Designing a minibinder against a DUF86 domain-containing protein

How can a small helical protein grip a surface where aromatic rings, prolines and loop backbone lie among charged side chains? It has to cover the nonpolar parts while giving partners to the polar groups it takes away from water. That is the problem posed by this site on a DUF86 domain-containing protein from Brevundimonas sp.

Target sequence: MPFDRGDLDYFDSMIEAAERIFRYIGPMSEAEFINRMIVFDAVCLNLIRIGEAARFLSEAAKAALPETHWPDVVTLRNRIAHGYASLDARIIWLTATKDVPELATRISALMERPD

Starting binder, 66 residues: NKVEFKYKFMDALRSGDPEVMEKAISEVPEDLREEAIEVLKQAVEQTENPSLKKLLKEYIKYLESQ

Nothing here was tested in an assay: all structures and effects on binding are model predictions. Each mutant is made from, and compared with, the best design so far, called the reference. Mutations are always in the binder.

1. What does Q46->N do, when Q46 in the binder's third helix hydrogen-bonds to the backbone of target R23 and rests against target P27? It is predicted to impair binding, so the starting design remains the reference. Asparagine keeps the hydrogen bond but loses P27, suggesting that the shorter amide gives up packing and gains nothing in return.

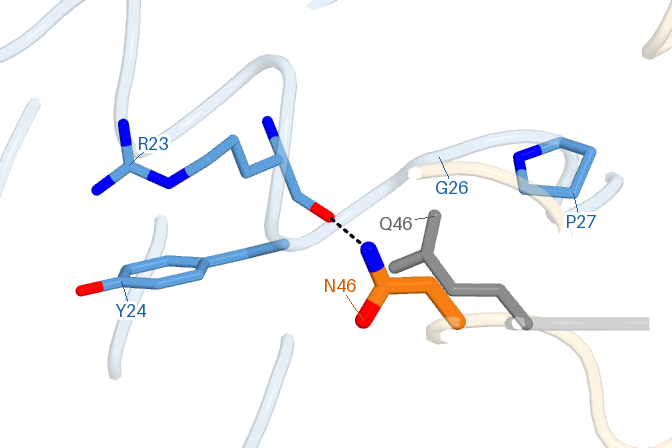
Q46->N beside target R23, Y24, G26 and P27, with the old side chain gray, the new one orange and target residues blue. In every panel, a dashed line is a polar contact in that particular model; the discussion ignores those that don't recur across predictions.

2. How does K6->R + Q42->I + S51->E fare? In the binder, K6 lies against target F22, Q42 only grazes target F22, R23 and G26, and S51 has no lasting contact. The mutant outperforms in silico and becomes the reference. R6 keeps F22 and forms a salt bridge with target E19, despite lying near positive R23. I42 packs against F22 and R23, while E51 makes no stable contact. Elsewhere, binder V39 meets F22, E48 pairs with target R36, and Q46 leaves P27. Charge pairing and fuller cover of F22 probably help, but no single mutation can be credited.

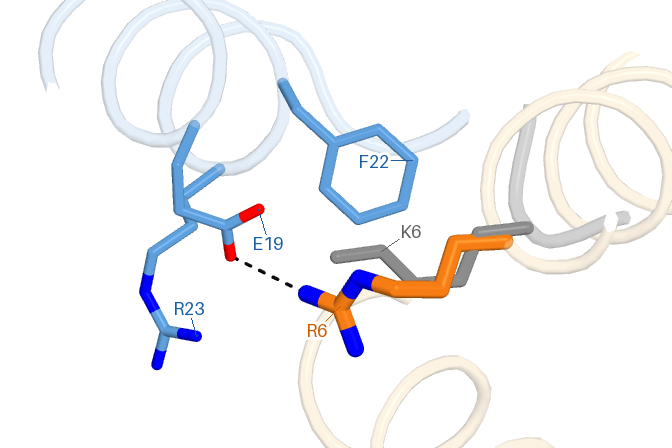
K6->R with target E19, F22 and R23.

3. What happens with E48->Q, at the binder loop residue that now forms a salt bridge with target R36? Predicted affinity increases, and the mutation is carried forward. Q48 hydrogen-bonds to R36. Binder Q46 trades its bond to the R23 backbone for packing on target I25 and P27, and binder V3 leaves target A104. A neutral amide may satisfy the arginine at a lower cost in shed water than a carboxylate does.

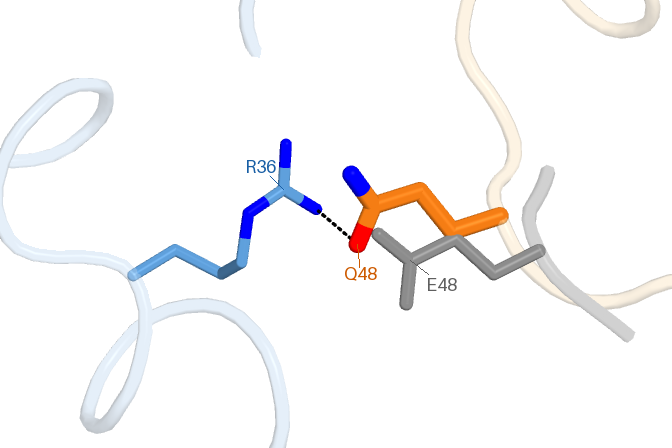
E48->Q with target R36.

4. And E38->R, where the binder's third helix forms a salt bridge with target R23? This mutant underperforms in silico and is dropped. R38 finds no lasting partner, and binder Q46 slips off target I25 and P27, returning to the R23 backbone. Replacing an attractive charge with a repulsive one is the likely cause.

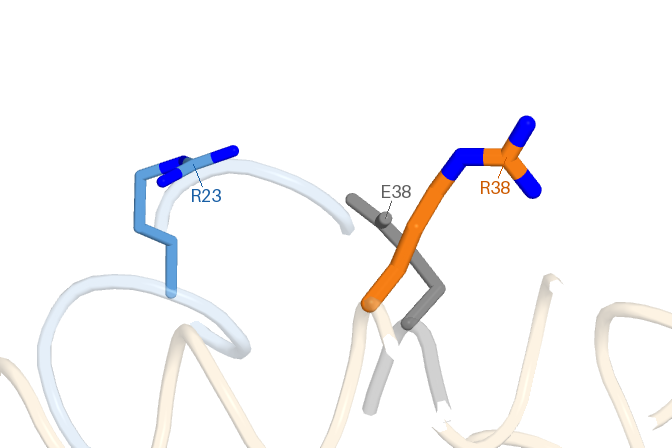
E38->R with target R23.

5. What comes of A43->L, given that the binder's alanine sits against target P27? Predicted affinity decreases sharply, and the mutation is discarded. The model cannot place this binder with confidence, so there are no new contacts to read. The proline probably approaches the helix closely enough to fit a methyl group but not a leucine.

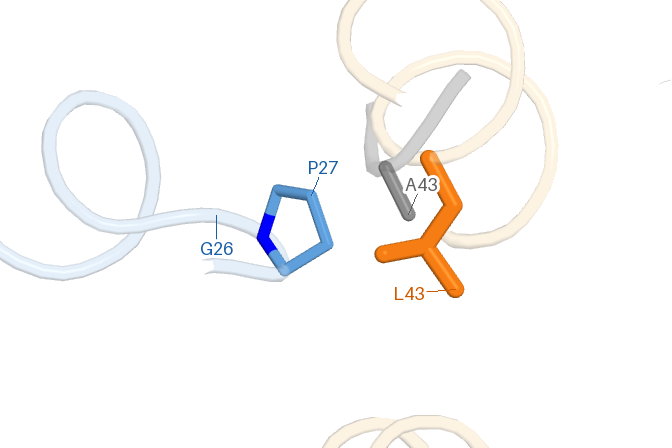
A43->L with target G26 and P27.

6. What about Y7->R, replacing the ring in the binder's first helix that packs against target F22, P101 and A104? It is predicted to impair binding severely, and Y7 stays. No reliable binding mode emerges. Those target residues form a nonpolar patch that would suit a flat ring and offer little to a flexible, charged side chain.

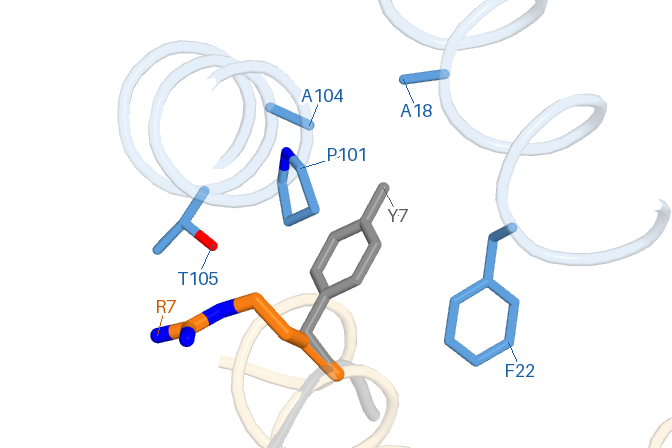
Y7->R with target A18, F22, P101, A104 and T105.

7. How does the design respond to R14->E? Binder R14 hydrogen-bonds to the backbone of target G26 and M28 and lies against target P27, M28 and W93. The mutant underperforms in silico by a wide margin and is set aside. Its position on the target becomes uncertain. Arginine can donate hydrogen bonds to backbone carbonyls, whereas glutamate cannot and would probably be repelled by them.

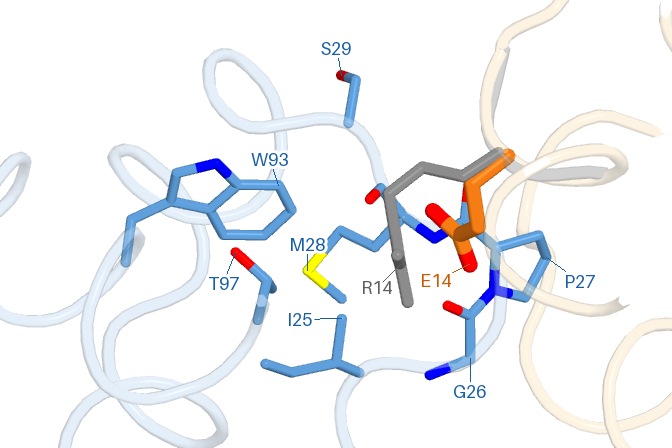
R14->E, laid onto the earlier design's pose, with the target's I25 to S29 stretch and W93.

8. What follows from R6->F, at the binder residue that pairs with target E19 and touches F22, close to R23? Predicted affinity decreases greatly, so R6 is kept. F6 still packs on F22, but the salt bridge is gone. Binder Q48 also loses its bond to target R36, and Q46 leaves target I25 and P27. Nonpolar contact apparently cannot replace the charge pair here.

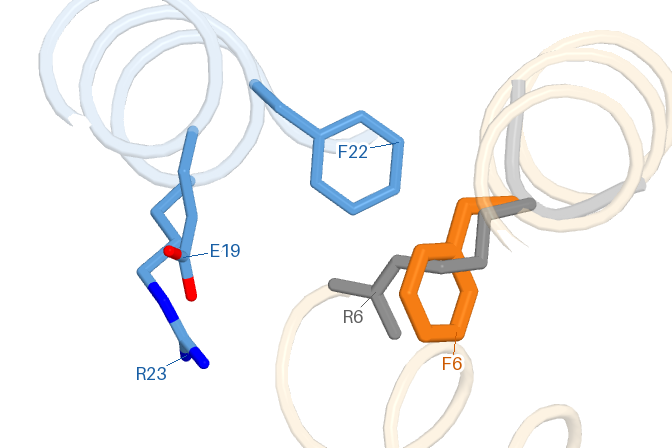
R6->F with target E19, F22 and R23.

9. Where does E4->F + R6->N + I42->R lead? Binder E4 has lain against target T105, R6 engages target E19 and F22, and I42 packs on target F22 and R23. The combination is predicted to impair binding heavily and is not kept. F4 touches T105, and N6 retains F22 without the salt bridge. R42 loses F22 and puts a positive charge against R23, whose salt bridge with binder E38 disappears. The altered charges are plausible causes, though their shares cannot be separated.

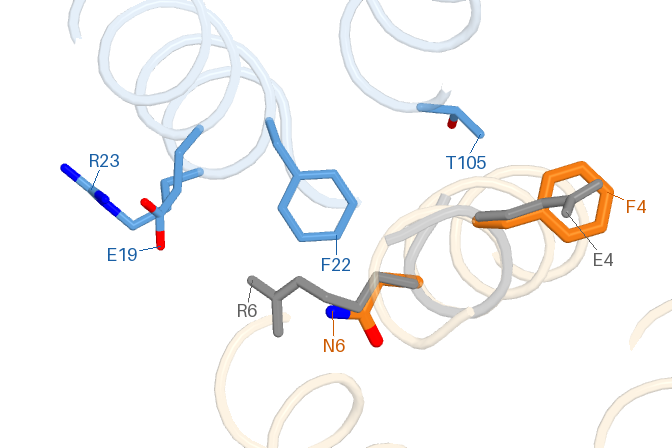
R6->N and E4->F with target E19, F22, R23 and T105.

10. What is the effect of V3->Y, where the start of the binder's first helix touches target S108? Predicted affinity is about the same, and the reference keeps its valine. Y3 retains S108 and reaches target I15, while binder N1 gains a hydrogen bond to S108. This edge of the interface seems to have room for a ring without rewarding the added contact.

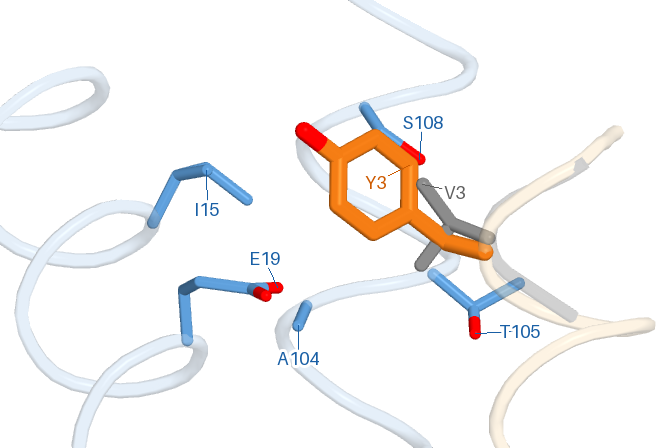
V3->Y with target I15, E19, A104, T105 and S108.

11. How does M10->I turn out, with the binder's methionine lying across target F22, G26 and P27? It underperforms badly in silico, and M10 stays. I10 touches the same residues, so its own contacts do not explain the result. Farther away, binder Q46 loses target I25 and P27, and Q48 loses its bond to target R36. Isoleucine branches close to the backbone and may seat the binder differently from a flexible methionine.

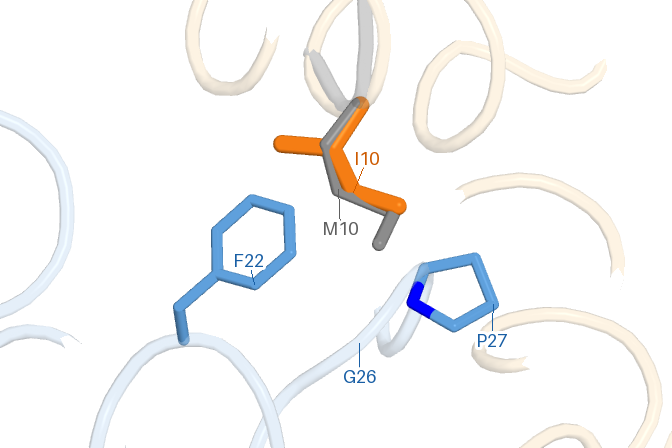
M10->I with target F22, G26 and P27.

12. What does Q48->K bring to the binder loop, where glutamine hydrogen-bonds to target R36? Predicted affinity decreases, leaving the reference unchanged. The bond gives way to a positive charge close to R36, and binder Q46 again leaves target I25 and P27. Repulsion, together with the missing hydrogen-bond acceptor, is the likely reason.

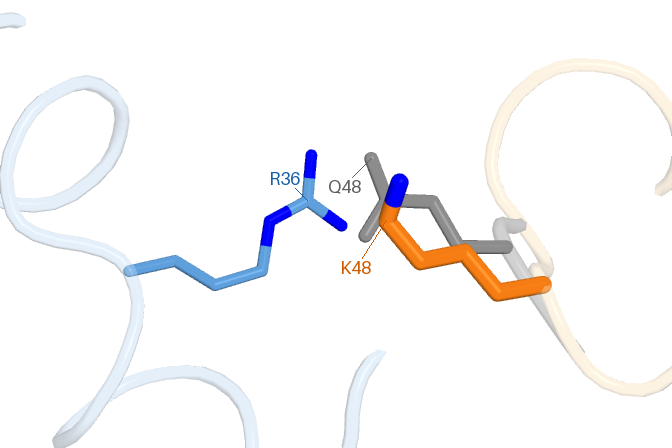
Q48->K with target R36.

13. What of R14->L, at the binder arginine that bonds to the target's G26 and M28 backbone and leans on W93? The mutation is predicted to impair binding drastically and is rejected. The model finds no dependable arrangement for the complex. Leucine carries no negative charge, so the earlier glutamate result probably reflects more than repulsion: both lack arginine's reach and hydrogen-bond donors.

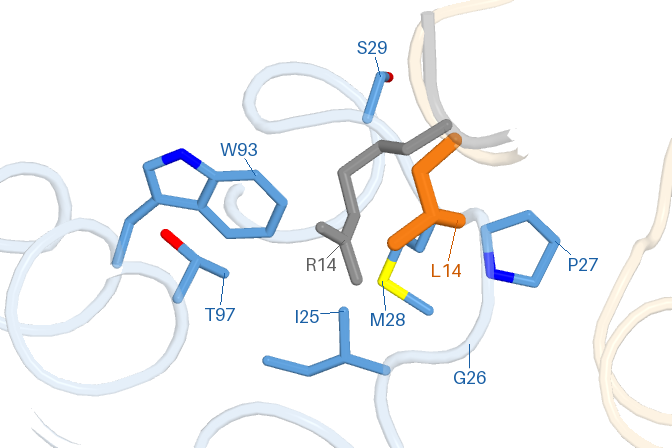
R14->L, laid onto the earlier design's pose, with the target's I25 to S29 stretch and W93.

14. How does Q48->A compare, again replacing the binder's hydrogen-bond partner for target R36? It underperforms in silico, so Q48 remains. A48 makes no lasting contact, and binder Q46 loses target I25 and P27. Since alanine adds no repulsion, the glutamine's bond seems to have value of its own.

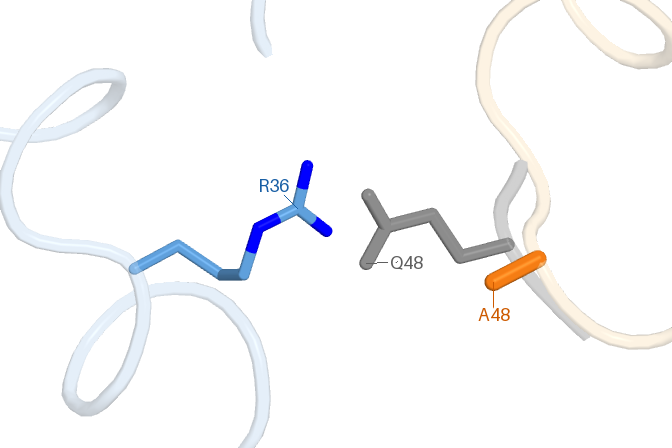
Q48->A with target R36.

15. What happens with Q46->A, now that binder Q46 hydrogen-bonds to the backbone of target Y24 and packs along I25, G26 and P27? It is predicted to improve binding, and this mutant becomes the reference. A46 only brushes the target's R23 to M28 stretch and R36, so new contacts do not explain the gain. Alanine favors helices and has no amide to bury, which may let the surfaces settle together. Asparagine, tried on the starting design, shortened the side chain without either advantage.

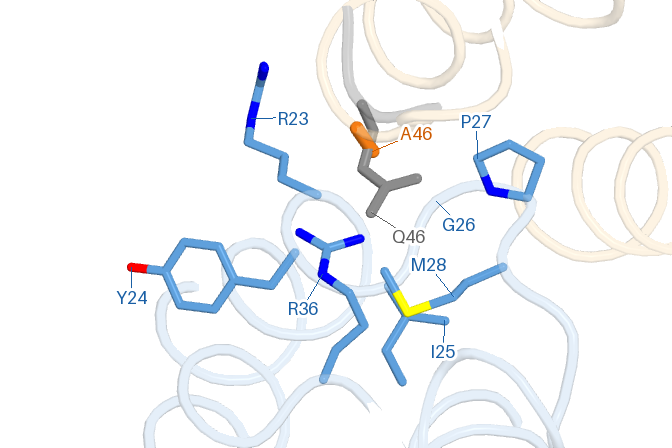
Q46->A with target R23 to M28 and R36.

16. What results from Y7->F + D11->F + I42->Q? Binder Y7 packs on target F22, P101 and A104, D11 has no stable contact, and I42 lies against target F22 and R23. Predicted affinity decreases steeply, and none of these mutations is kept. F7 preserves the tyrosine's contacts, F11 finds no partner, and Q42 keeps R23 but loses F22. Binder R14 also loses its bond to target M28, and E38 its salt bridge with R23. Poorer cover of F22 may contribute, but the missing hydroxyl and exposed F11 cannot be ruled out.

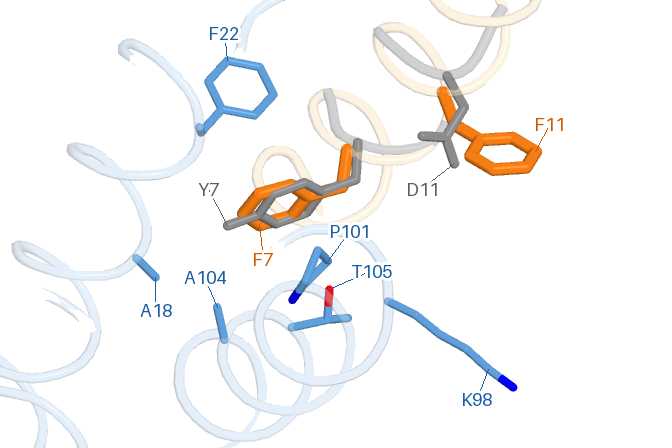
Y7->F and D11->F with target A18, F22, K98, P101, A104 and T105.

17. And N1->F + E4->L + A46->G? These binder residues touch the target only lightly: N1 at T105 and A109, E4 at T105, and A46 around R23 to M28 and R36. The mutant strongly underperforms in silico and is abandoned. It cannot be placed reliably on the target. Glycine may loosen the third helix, or the new hydrophobic residues may favor other arrangements, but neither effect is isolated.

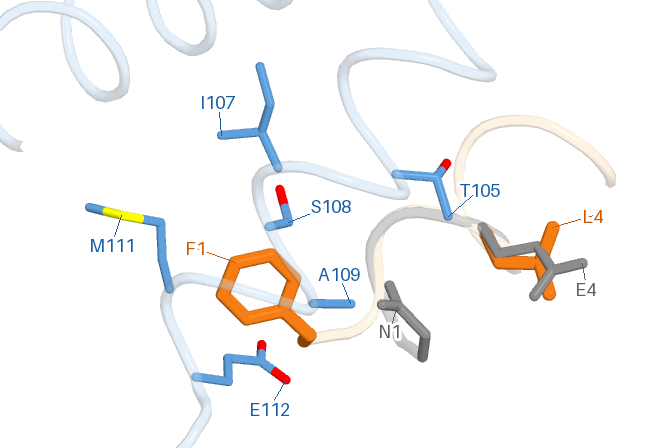
N1->F and E4->L, laid onto the earlier design's pose, with target T105, S108, A109 and E112.

18. What does R14->S do, at the binder residue that engages the target's G26 to M28 loop and W93? A large decrease in predicted affinity follows, and R14 is retained. Once more the binding mode is unresolved. Serine can donate a hydrogen bond but is probably too short to reach the loop. With glutamate and leucine, it suggests that this position needs both length and donors.

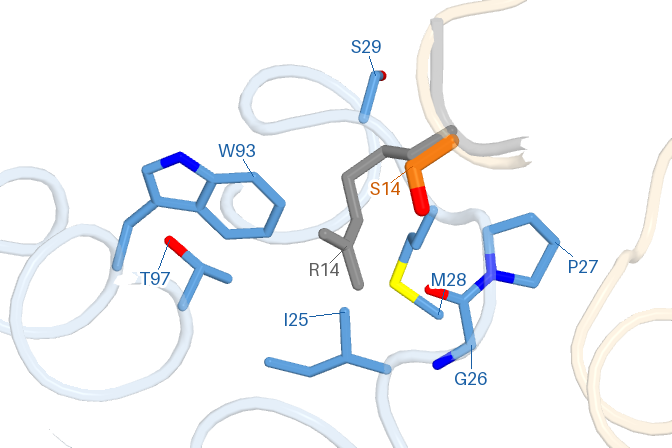
R14->S, laid onto the earlier design's pose, with the target's I25 to S29 stretch and W93.

19. How does I42->L fare, with the binder's isoleucine packed against target F22 and R23? It is predicted to impair binding, and I42 stays. Leucine touches the same residues, but R23 loses its salt bridge with binder E38 and no longer lies close to binder R6. Isoleucine's shape may help hold R23 where E38 can reach it.

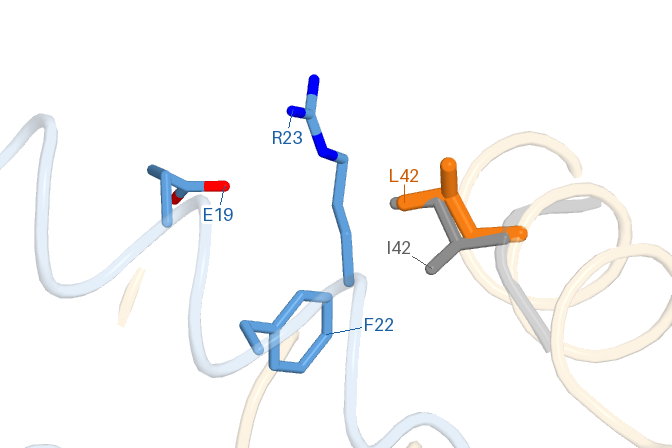
I42->L with target E19, F22 and R23.

The best design overall is mutant 15, which carries K6->R + Q42->I + Q46->A + E48->Q + S51->E. It far outperforms the starting design in silico, and its interface is predicted with confidence.

Final binder: NKVEFRYKFMDALRSGDPEVMEKAISEVPEDLREEAIEVLKIAVEATQNPELKKLLKEYIKYLESQ

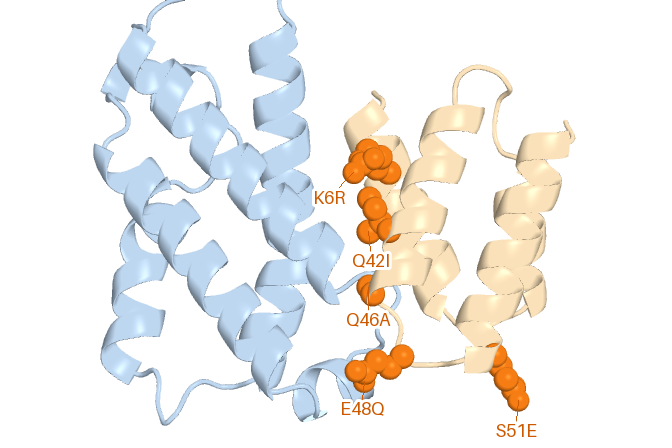
The whole final complex, with the target pale blue, the binder pale orange and side chains that differ from the start as orange spheres.

What does this target want from a binder? The predictions favor a closely fitted nonpolar core over target F22 and P27. On the binder, that means an aromatic ring at 7, flexible methionine at 10, isoleucine at 42 and small alanines at 43 and 46, supported by V39 and L52. Around this core they favor specific polar partners: R14 for the target's G26 and M28 backbone, R6 for target E19, E38 for target R23 and neutral Q48 for target R36. Binder position 3 accepts valine or tyrosine about equally.

The predictions disfavor replacing R14, putting arginine at 7, enlarging A43, giving up the charge at 6, and placing positive residues at 38 or 48, opposite the target's arginines. They also caution against treating hydrophobic side chains as interchangeable, since isoleucine at 10 and leucine at 42 keep their own contacts yet lower predicted affinity.